Biochemist: The target is the bacterial large ribosomal subunit protein uL18.

Target sequence: MGKINPKESAREKRVKRIRKNISGTPERPRLRVFKSAKHIYCQIIDDVGGNTLAAMSTVDKGMIAADIKGKAEKARQVGLRIAELAKGKGIEKVVFDRGGYIYHGRVKALSDGAREGGLDF

Starting nanobody: QVQLVESGGGLVQPGGRLRLSCAASGFTSSIVLMQWYRQSPGTERELVAAIFLKINVTDYGDSVKGRFTISRDNAKTTVYLEMNSLKPEDTATYYCSADATNGDYWGRGTQVTVSS

Modelled complex:
């Protein structure tokens, strides 16, 4: 018997639902979150042009050099830093794309940091 | 609009190696993130590797770090997974995924079997 076709994961279903209703524009680009066990990443994406306008993550050299303790605090700092990068590019408003993750923990911390840094969403 | 085709799976002995390919076609200039996931029967998909194409950053799942390497072909939006020191625990269906401007896309998967 060959491999049984796997059931679509809960996260995959959430990603499909989110992307039906979310798209970034140059005036209000998409802030997309991705995370792994150890790291969290985000990008600000212009979906019209197909470009990444800014990006930040816990693997960025500046983040590593800062030697921040705690996954939630690292995530908050990623949010603060992506907001700083965005403001330097004239971006004030985004649409938040939680990437199919539940809005708590590191995802919420990143969102909180981005809002503290001045991004409106 | 974006299609992903995985290849390179197969049967290999423990300690062996394989190279998986994920060829993207269609509206590929809009792809900002490509990932490899794997799934064994009865489990949820787990992240194996990720590459953020615009910032040249990679990440790996703990169980494969040091053994697997994700890379890309800049010209063709093809992403590879170099798999070394394969273990029976690596047996799974491996899926390619892409985040693009008009949605997230998944390939159909390629089977990797590491027989003990």
């Amino acid at each position: 018997m060959g491999k049984i076709n796997p059931k679509e994961s809960a996260r995959e279903k959430r990603v499909k639902r989110i992307r039906k209703n979310i798209s970034g524009t140059p005036e209000r680009p998409r802030l997309r979150v991705f995370k792994s066990a150890k790291h969290i990443y985000c990008q600000i994406i212009d979906d019209v042009g197909g470009n990444t306008l800014a990006a930040m993550s816990t693997v960025d050299k500046g983040m590593i050099a800062a030697d921040i303790k705690g996954k939630a605090e690292k995530a908050r700092q990623v949010g603060l830093r992506i907001a700083e990068l965005a403001k330097g590019k004239g971006i004030e408003k985004v649409v938040f794309d939680r990437g199919g993750y539940i809005y708590h923990g590191r995802v919420k911390a990143l969102s909180d940091g981005a809002r503290e840094g001045g991004l409106d969403f | 609009q974006v299609q992903l085709v995985e290849s390179g799976g197969g049967l290999v002995q423990p300690g062996g190696r394989l190279r998986l390919s994920c060829a993207a076609s269609g509206f590929t200039s809009s792809i900002v993130l490509m990932q490899w996931y794997r799934q064994s029967p009865g489990t949820e998909r787990e992240l194996v590797a990720a590459i953020f194409l615009k910032i040249n950053v990679t990440d790996y799942g703990d169980s494969v770090k040091g053994r697997f390497t994700i890379s890309r072909d800049n010209a063709k939006t093809t992403v590879y997974l170099e798999m070394n020191s394969l273990k029976p625990e690596d047996t799974a269906t491996y899926y390619c995924s892409a985040d693009a401007t008009n949605g997230d896309y998944w390939g159909r998967g390629t089977q990797v079997t590491v027989s003990s």

All the structures and outcomes we discuss are computed predictions, not measurements.

With each chain numbered sequentially, the first mutant combines Phe52Leu and Asp59Glu in the binder's CDR2. Phe52 rests against target Phe34 and Tyr41, while Asp59 hydrogen-bonds to target Ser36 and Tyr41 and also leans on that tyrosine. Would these changes make the binder better?

Structural biologist: Probably not; it looks worse, and no reliable binding arrangement emerges. Either change could be responsible. The starting design remains our baseline.

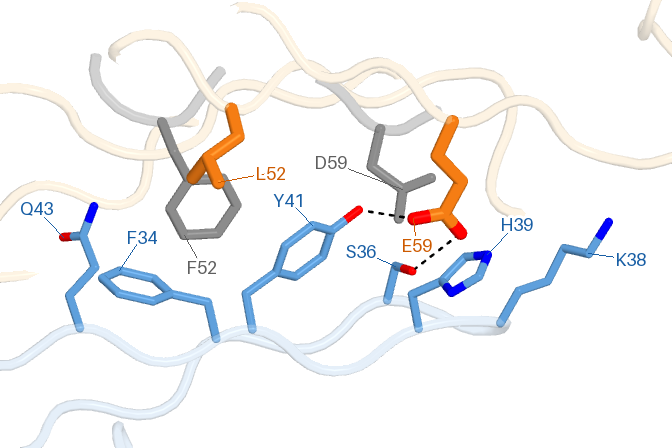
Phe52Leu and Asp59Glu, with old side chains gray, new ones orange, and target residues including Phe34, Ser36 and Tyr41 blue. Dashes in these pictures mark polar contacts in a single prediction; a bond that most other predictions lack is treated as absent in the text.

Biochemist: Phe52Tyr adds a hydroxyl to the ring touching target Phe34 and Tyr41. How does this mutant bind compared with the baseline?

Structural biologist: It is predicted to bind more weakly, and its placement is uncertain. Perhaps this aromatic patch has no room or hydrogen-bond partner for the hydroxyl.

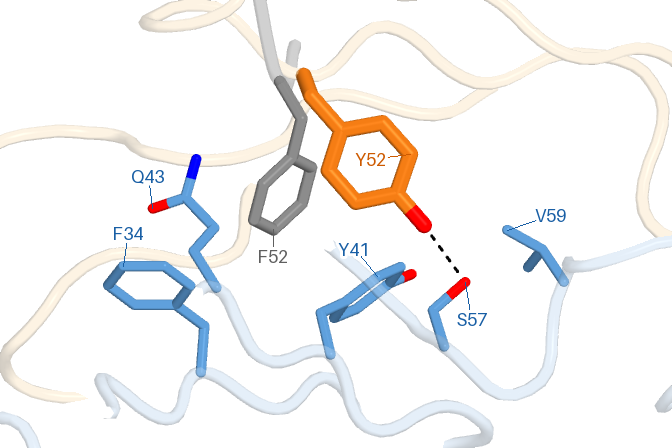
Phe52Tyr beside target Phe34, Tyr41 and Gln43.

Biochemist: In CDR1, binder Leu33 lies against target Phe34. What is the expected affinity change for Leu33Phe?

Structural biologist: None to speak of. The new ring meets target Arg32 instead, while binder Ser30 gains contact with target Gly50, and binder Asp104 with target Arg19. The gains may simply offset the loss, and the baseline keeps leucine.

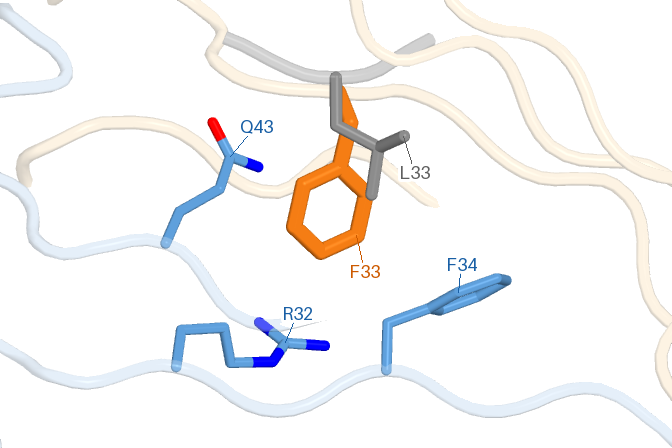
Leu33Phe with target Arg32, Phe34 and Gln43.

Biochemist: Now Phe52Tyr comes with Thr58Gln. Binder Phe52 contacts target Phe34 and Tyr41, whereas binder Thr58 only grazes that tyrosine. Would the pair improve the design?

Structural biologist: Probably not; it looks worse, with no dependable model of the complex. Phe52Tyr is already unfavorable alone, and Thr58Gln does not rescue it.

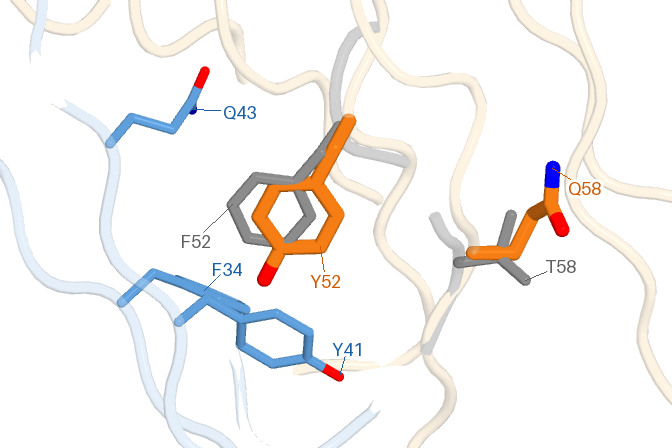
Phe52Tyr and Thr58Gln overlaid on the baseline pose, near target Phe34, Tyr41 and Gln43.

Biochemist: Asp99, in the binder's CDR3, forms salt bridges with target Arg19, Arg30 and Arg32. Describe how Asp99Trp binds relative to the baseline.

Structural biologist: More weakly, according to the prediction, which cannot place it with confidence. An arginine cluster is a natural partner for a carboxylate, so a bulky neutral indole probably sacrifices charge pairing and may crowd the site.

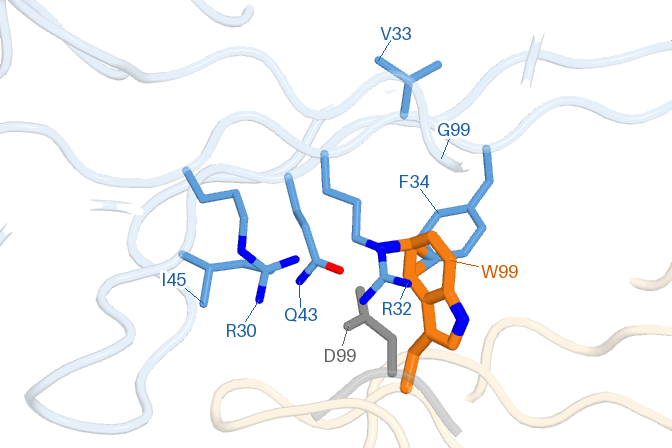
Asp99Trp among target Arg30, Arg32, Phe34 and Ile45.

Biochemist: Take Asp59Asn with Gly103Thr. Binder Asp59 hydrogen-bonds to target Ser36 and Tyr41, and Gly103 in CDR3 just brushes target Arg19. What should happen to affinity?

Structural biologist: A decrease is predicted, and the bound geometry is unclear. Asparagine replaces a hydrogen-bond acceptor with a donor, and threonine restricts a backbone that glycine leaves flexible. Either might hurt.

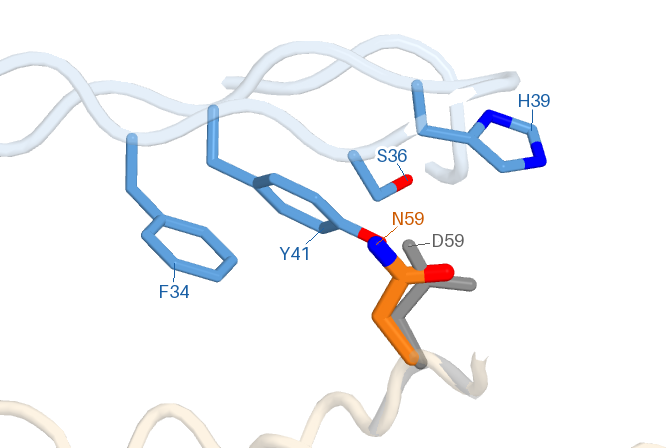
Asp59Asn superimposed on the baseline pose, with target Ser36, His39 and Tyr41.

Biochemist: Would Asp59Phe alone help, putting a ring where the acid meets target Ser36 and Tyr41?

Structural biologist: Probably not; it comes out worse and has no convincing fit. Phenylalanine cannot reproduce the hydrogen bonds to those hydroxyls, which suggests that this spot needs a polar partner.

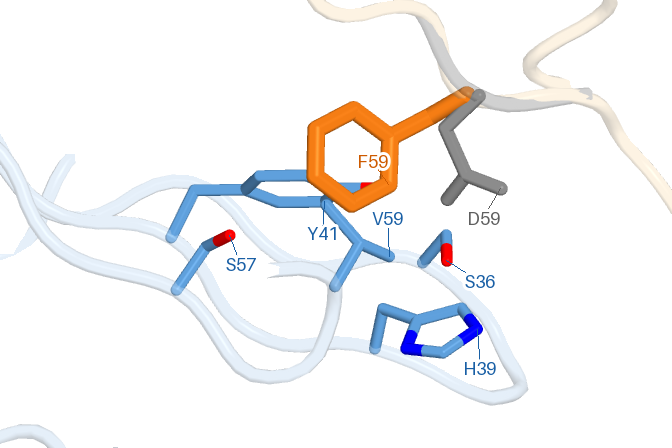
Asp59Phe laid onto the baseline pose, near target Ser36, His39 and Tyr41.

Biochemist: Val32 in the binder's CDR1 sits against target Ile45. How does Val32Asn compare with the baseline?

Structural biologist: Its modelled binding is weaker, with no trustworthy contacts to inspect. Isoleucine offers only hydrocarbon, so an amide there would probably shed water without gaining hydrogen bonds in return.

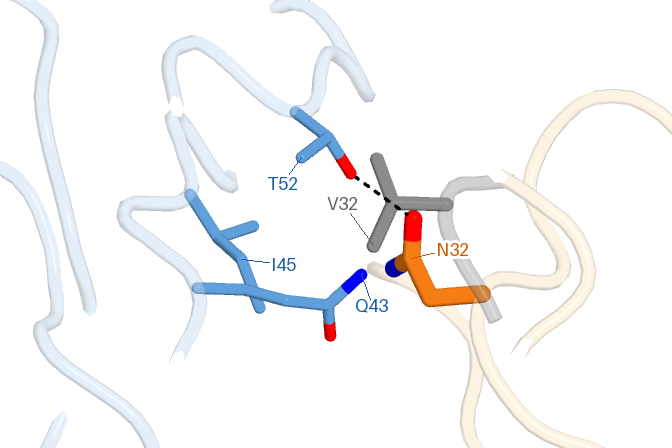
Val32Asn beside target Gln43, Ile45 and Thr52.

Biochemist: What affinity change is expected from Phe52Ser, at the position facing target Phe34 and Tyr41?

Structural biologist: A decrease is expected, and the complex is poorly defined. Serine is small and polar, and likely leaves those target rings uncovered.

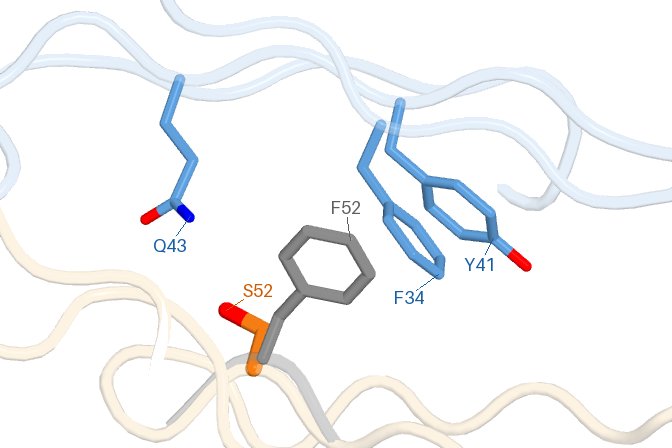
Phe52Ser overlaid on the baseline pose, with target Phe34, Tyr41 and Gln43.

Biochemist: Would Phe52Leu by itself make a better partner for target Phe34 and Tyr41?

Structural biologist: Probably not; it looks worse, again without a settled orientation. So this change is harmful even without Asp59Glu. With leucine, serine and tyrosine all falling short, I infer that the patch prefers a flat, wholly nonpolar ring.

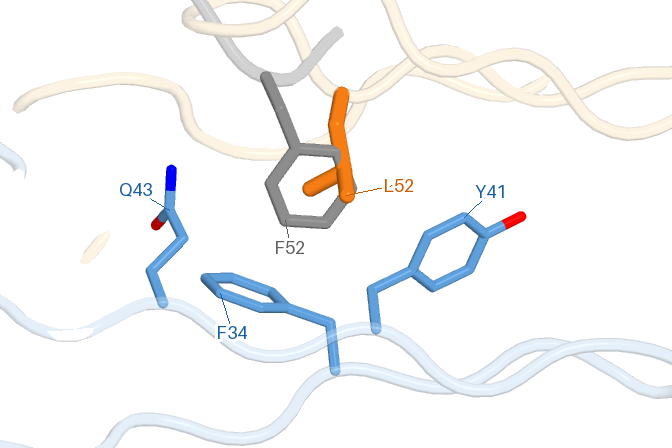
Phe52Leu facing target Phe34, Tyr41 and Gln43.

Biochemist: In CDR3, the backbone of binder Ala100 hydrogen-bonds to target Arg19. Describe how Ala100Tyr binds compared with the baseline.

Structural biologist: It is predicted to bind more tightly, and it becomes the new baseline. Yet the tyrosine only skims target Arg30, and the backbone bond is not seen in this model. The contacts do not explain the gain.

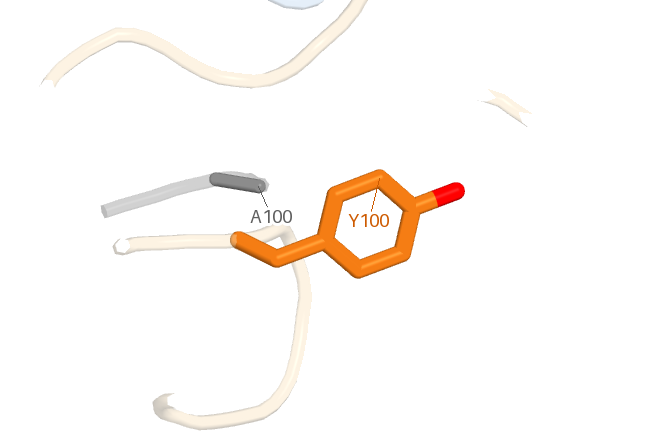
Ala100Tyr, with no target residue close enough to draw.

Biochemist: Tyr100Leu then replaces that tyrosine, with its glancing contact to target Arg30. What is the expected effect on affinity?

Structural biologist: A predicted drop, so tyrosine stays. The leucine mutant cannot be positioned reliably. Tyrosine might support the shape of CDR3, but that is conjecture.

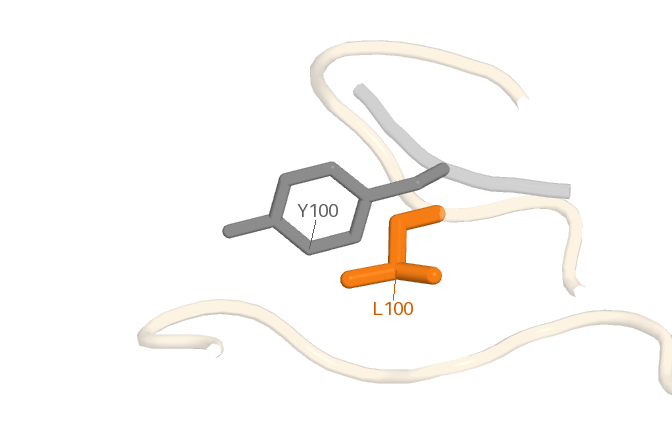
Tyr100Leu on the baseline pose, with no target residue near enough to show.

Biochemist: Would Asp59Ala improve the binder, shortening the side chain that bonds to target Ser36 and Tyr41?

Structural biologist: Probably not; it looks far worse and yields no credible complex. A small nonpolar residue fares badly here, as a large one does, which points to lost hydrogen bonds or charge more than to crowding.

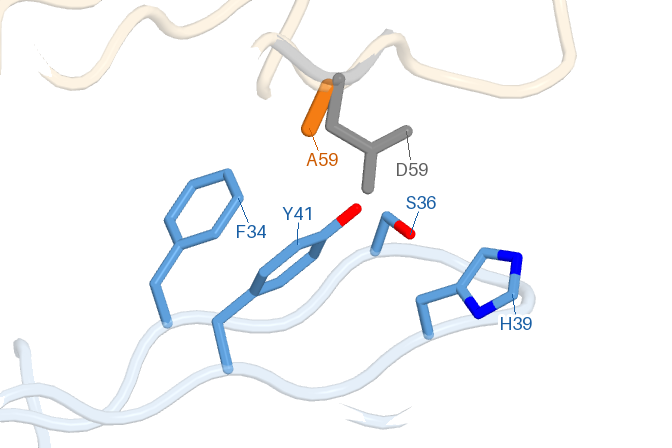
Asp59Ala superimposed on the baseline pose, beside target Ser36, His39 and Tyr41.

Biochemist: Return to binder Val32, against target Ile45. How does the Val32Phe mutant bind?

Structural biologist: More tightly than the baseline in the prediction, so the change is carried forward. The ring keeps target Ile45 and reaches target Gly50 and Asn51. Elsewhere, binder Leu47 now touches target Ser36, and binder Asp99 nestles against target Arg32. Taken with the asparagine result, this suggests that the site rewards broader nonpolar coverage.

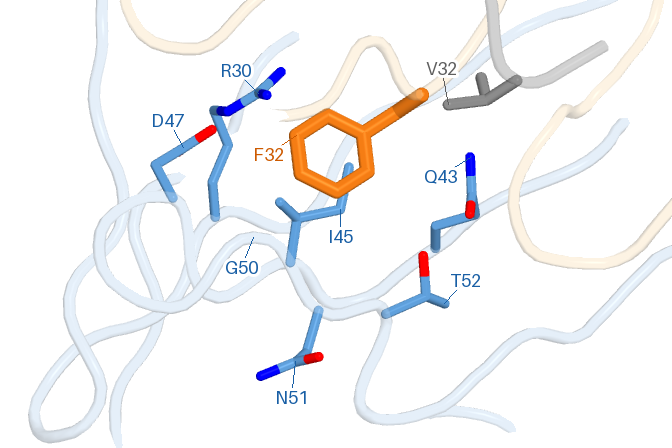
Val32Phe with target Ile45, Gly50 and Asn51.

Biochemist: Consider Phe32Val together with Ile55Tyr. Binder Phe32 covers target Ile45, Gly50 and Asn51, and Ile55 in CDR2 touches target Ala55. What affinity change do you expect?

Structural biologist: A large predicted decrease, with the binding mode unresolved, so the baseline stands. Undoing the favorable phenylalanine probably contributes, but I cannot separate out the effect of Ile55Tyr.

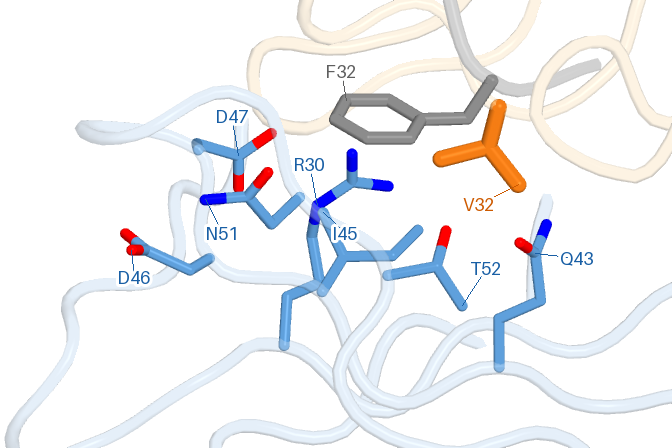
Phe32Val laid onto the baseline pose, near target Ile45, Asp47 and Asn51.

Biochemist: Binder Leu33 rests on target Phe34, while Val57 in CDR2 hardly reaches target Tyr41 and Val59. Would Leu33Asn plus Val57Trp make the binder better?

Structural biologist: Probably, yes, and by a wide margin; both changes enter the baseline. The tryptophan spreads across target Tyr41, Ala55, Met56, Ser57 and Val59, whereas the asparagine makes only faint contact with target Phe34 and Gln43. The nanobody also shifts. Its Tyr37 hydrogen-bonds to target Arg11, its Thr101 backbone bonds to target Arg19, and its Asp104 meets target Val15. An indole covering an underused surface is a plausible explanation, but neither change appears alone, so the credit belongs to the pair.

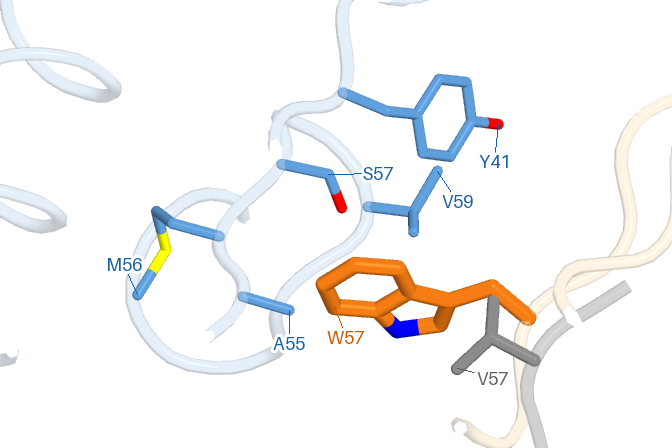
Val57Trp against target Tyr41, Ala55, Met56, Ser57 and Val59.

Biochemist: Binder Asp99 makes salt bridges with target Arg19, Arg30 and Arg32, and lies against the last of these. Describe how Asp99Glu binds compared with the baseline.

Structural biologist: Its computed binding is tighter, and the change is kept. Glutamate retains the packing and salt bridge with target Arg32 but loses the other bridges, while binder Ile55 picks up target Gln43. The longer acid may reach its arginine at a better angle, though the contacts alone do not establish why it wins. Unlike tryptophan, it preserves the negative charge.

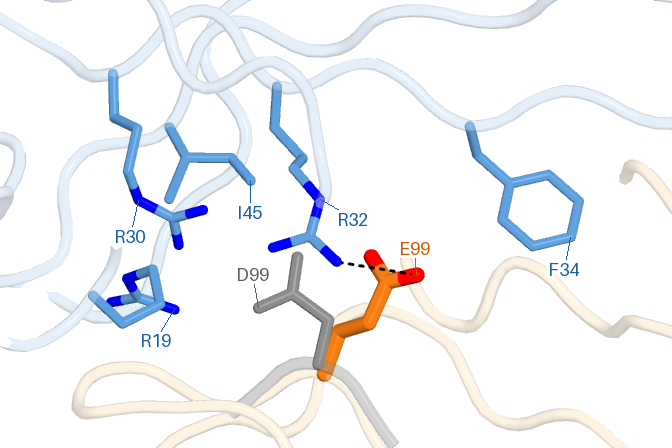
Asp99Glu near target Arg19, Arg30 and Arg32.

Biochemist: Which design comes out best overall?

Structural biologist: The one carrying Val32Phe, Leu33Asn, Val57Trp, Asp99Glu and Ala100Tyr. It is predicted to be far better than the starting nanobody, and its interface is modelled with confidence.

Final sequence: QVQLVESGGGLVQPGGRLRLSCAASGFTSSIFNMQWYRQSPGTERELVAAIFLKINWTDYGDSVKGRFTISRDNAKTTVYLEMNSLKPEDTATYYCSAEYTNGDYWGRGTQVTVSS

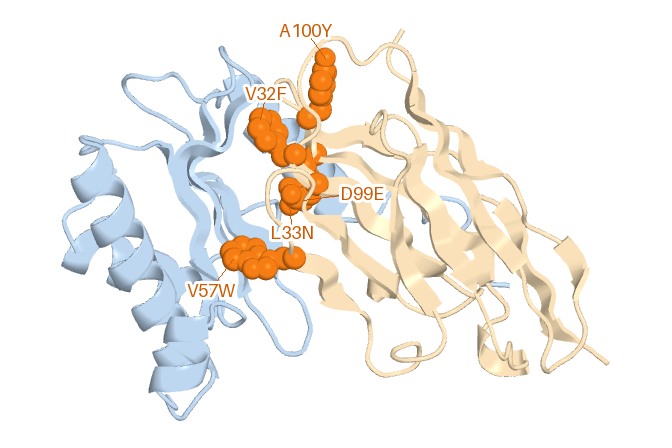
The final complex, with the target pale blue, the binder pale orange, and side chains that differ from the start as orange spheres.

Biochemist: So what does this target want from a binder?

Structural biologist: The predictions favor aromatic side chains over its exposed strands. Binder Phe32 covers target Ile45, binder Phe52 meets target Phe34 and Tyr41, and binder Trp57 spans the surface from target Tyr41 to Ala55 and Val59. That tryptophan is supported only in combination with binder Asn33, which hydrogen-bonds to target Gln43 in the final model.

They also favor acids beside those rings: binder Asp59 for the hydroxyls of target Ser36 and Tyr41, and binder Glu99 for target Arg32. Binder Asp104, never varied, forms salt bridges with target Arg19 and Arg32. Tyrosine is preferred at binder position 100 for unclear reasons; its final contact is a backbone hydrogen bond to target Arg19.

On the binder, the predictions argue against swapping the acids at 59 or 99 for nonpolar residues, putting a small polar side chain at 32, or replacing Phe52, even with something as similar as tyrosine.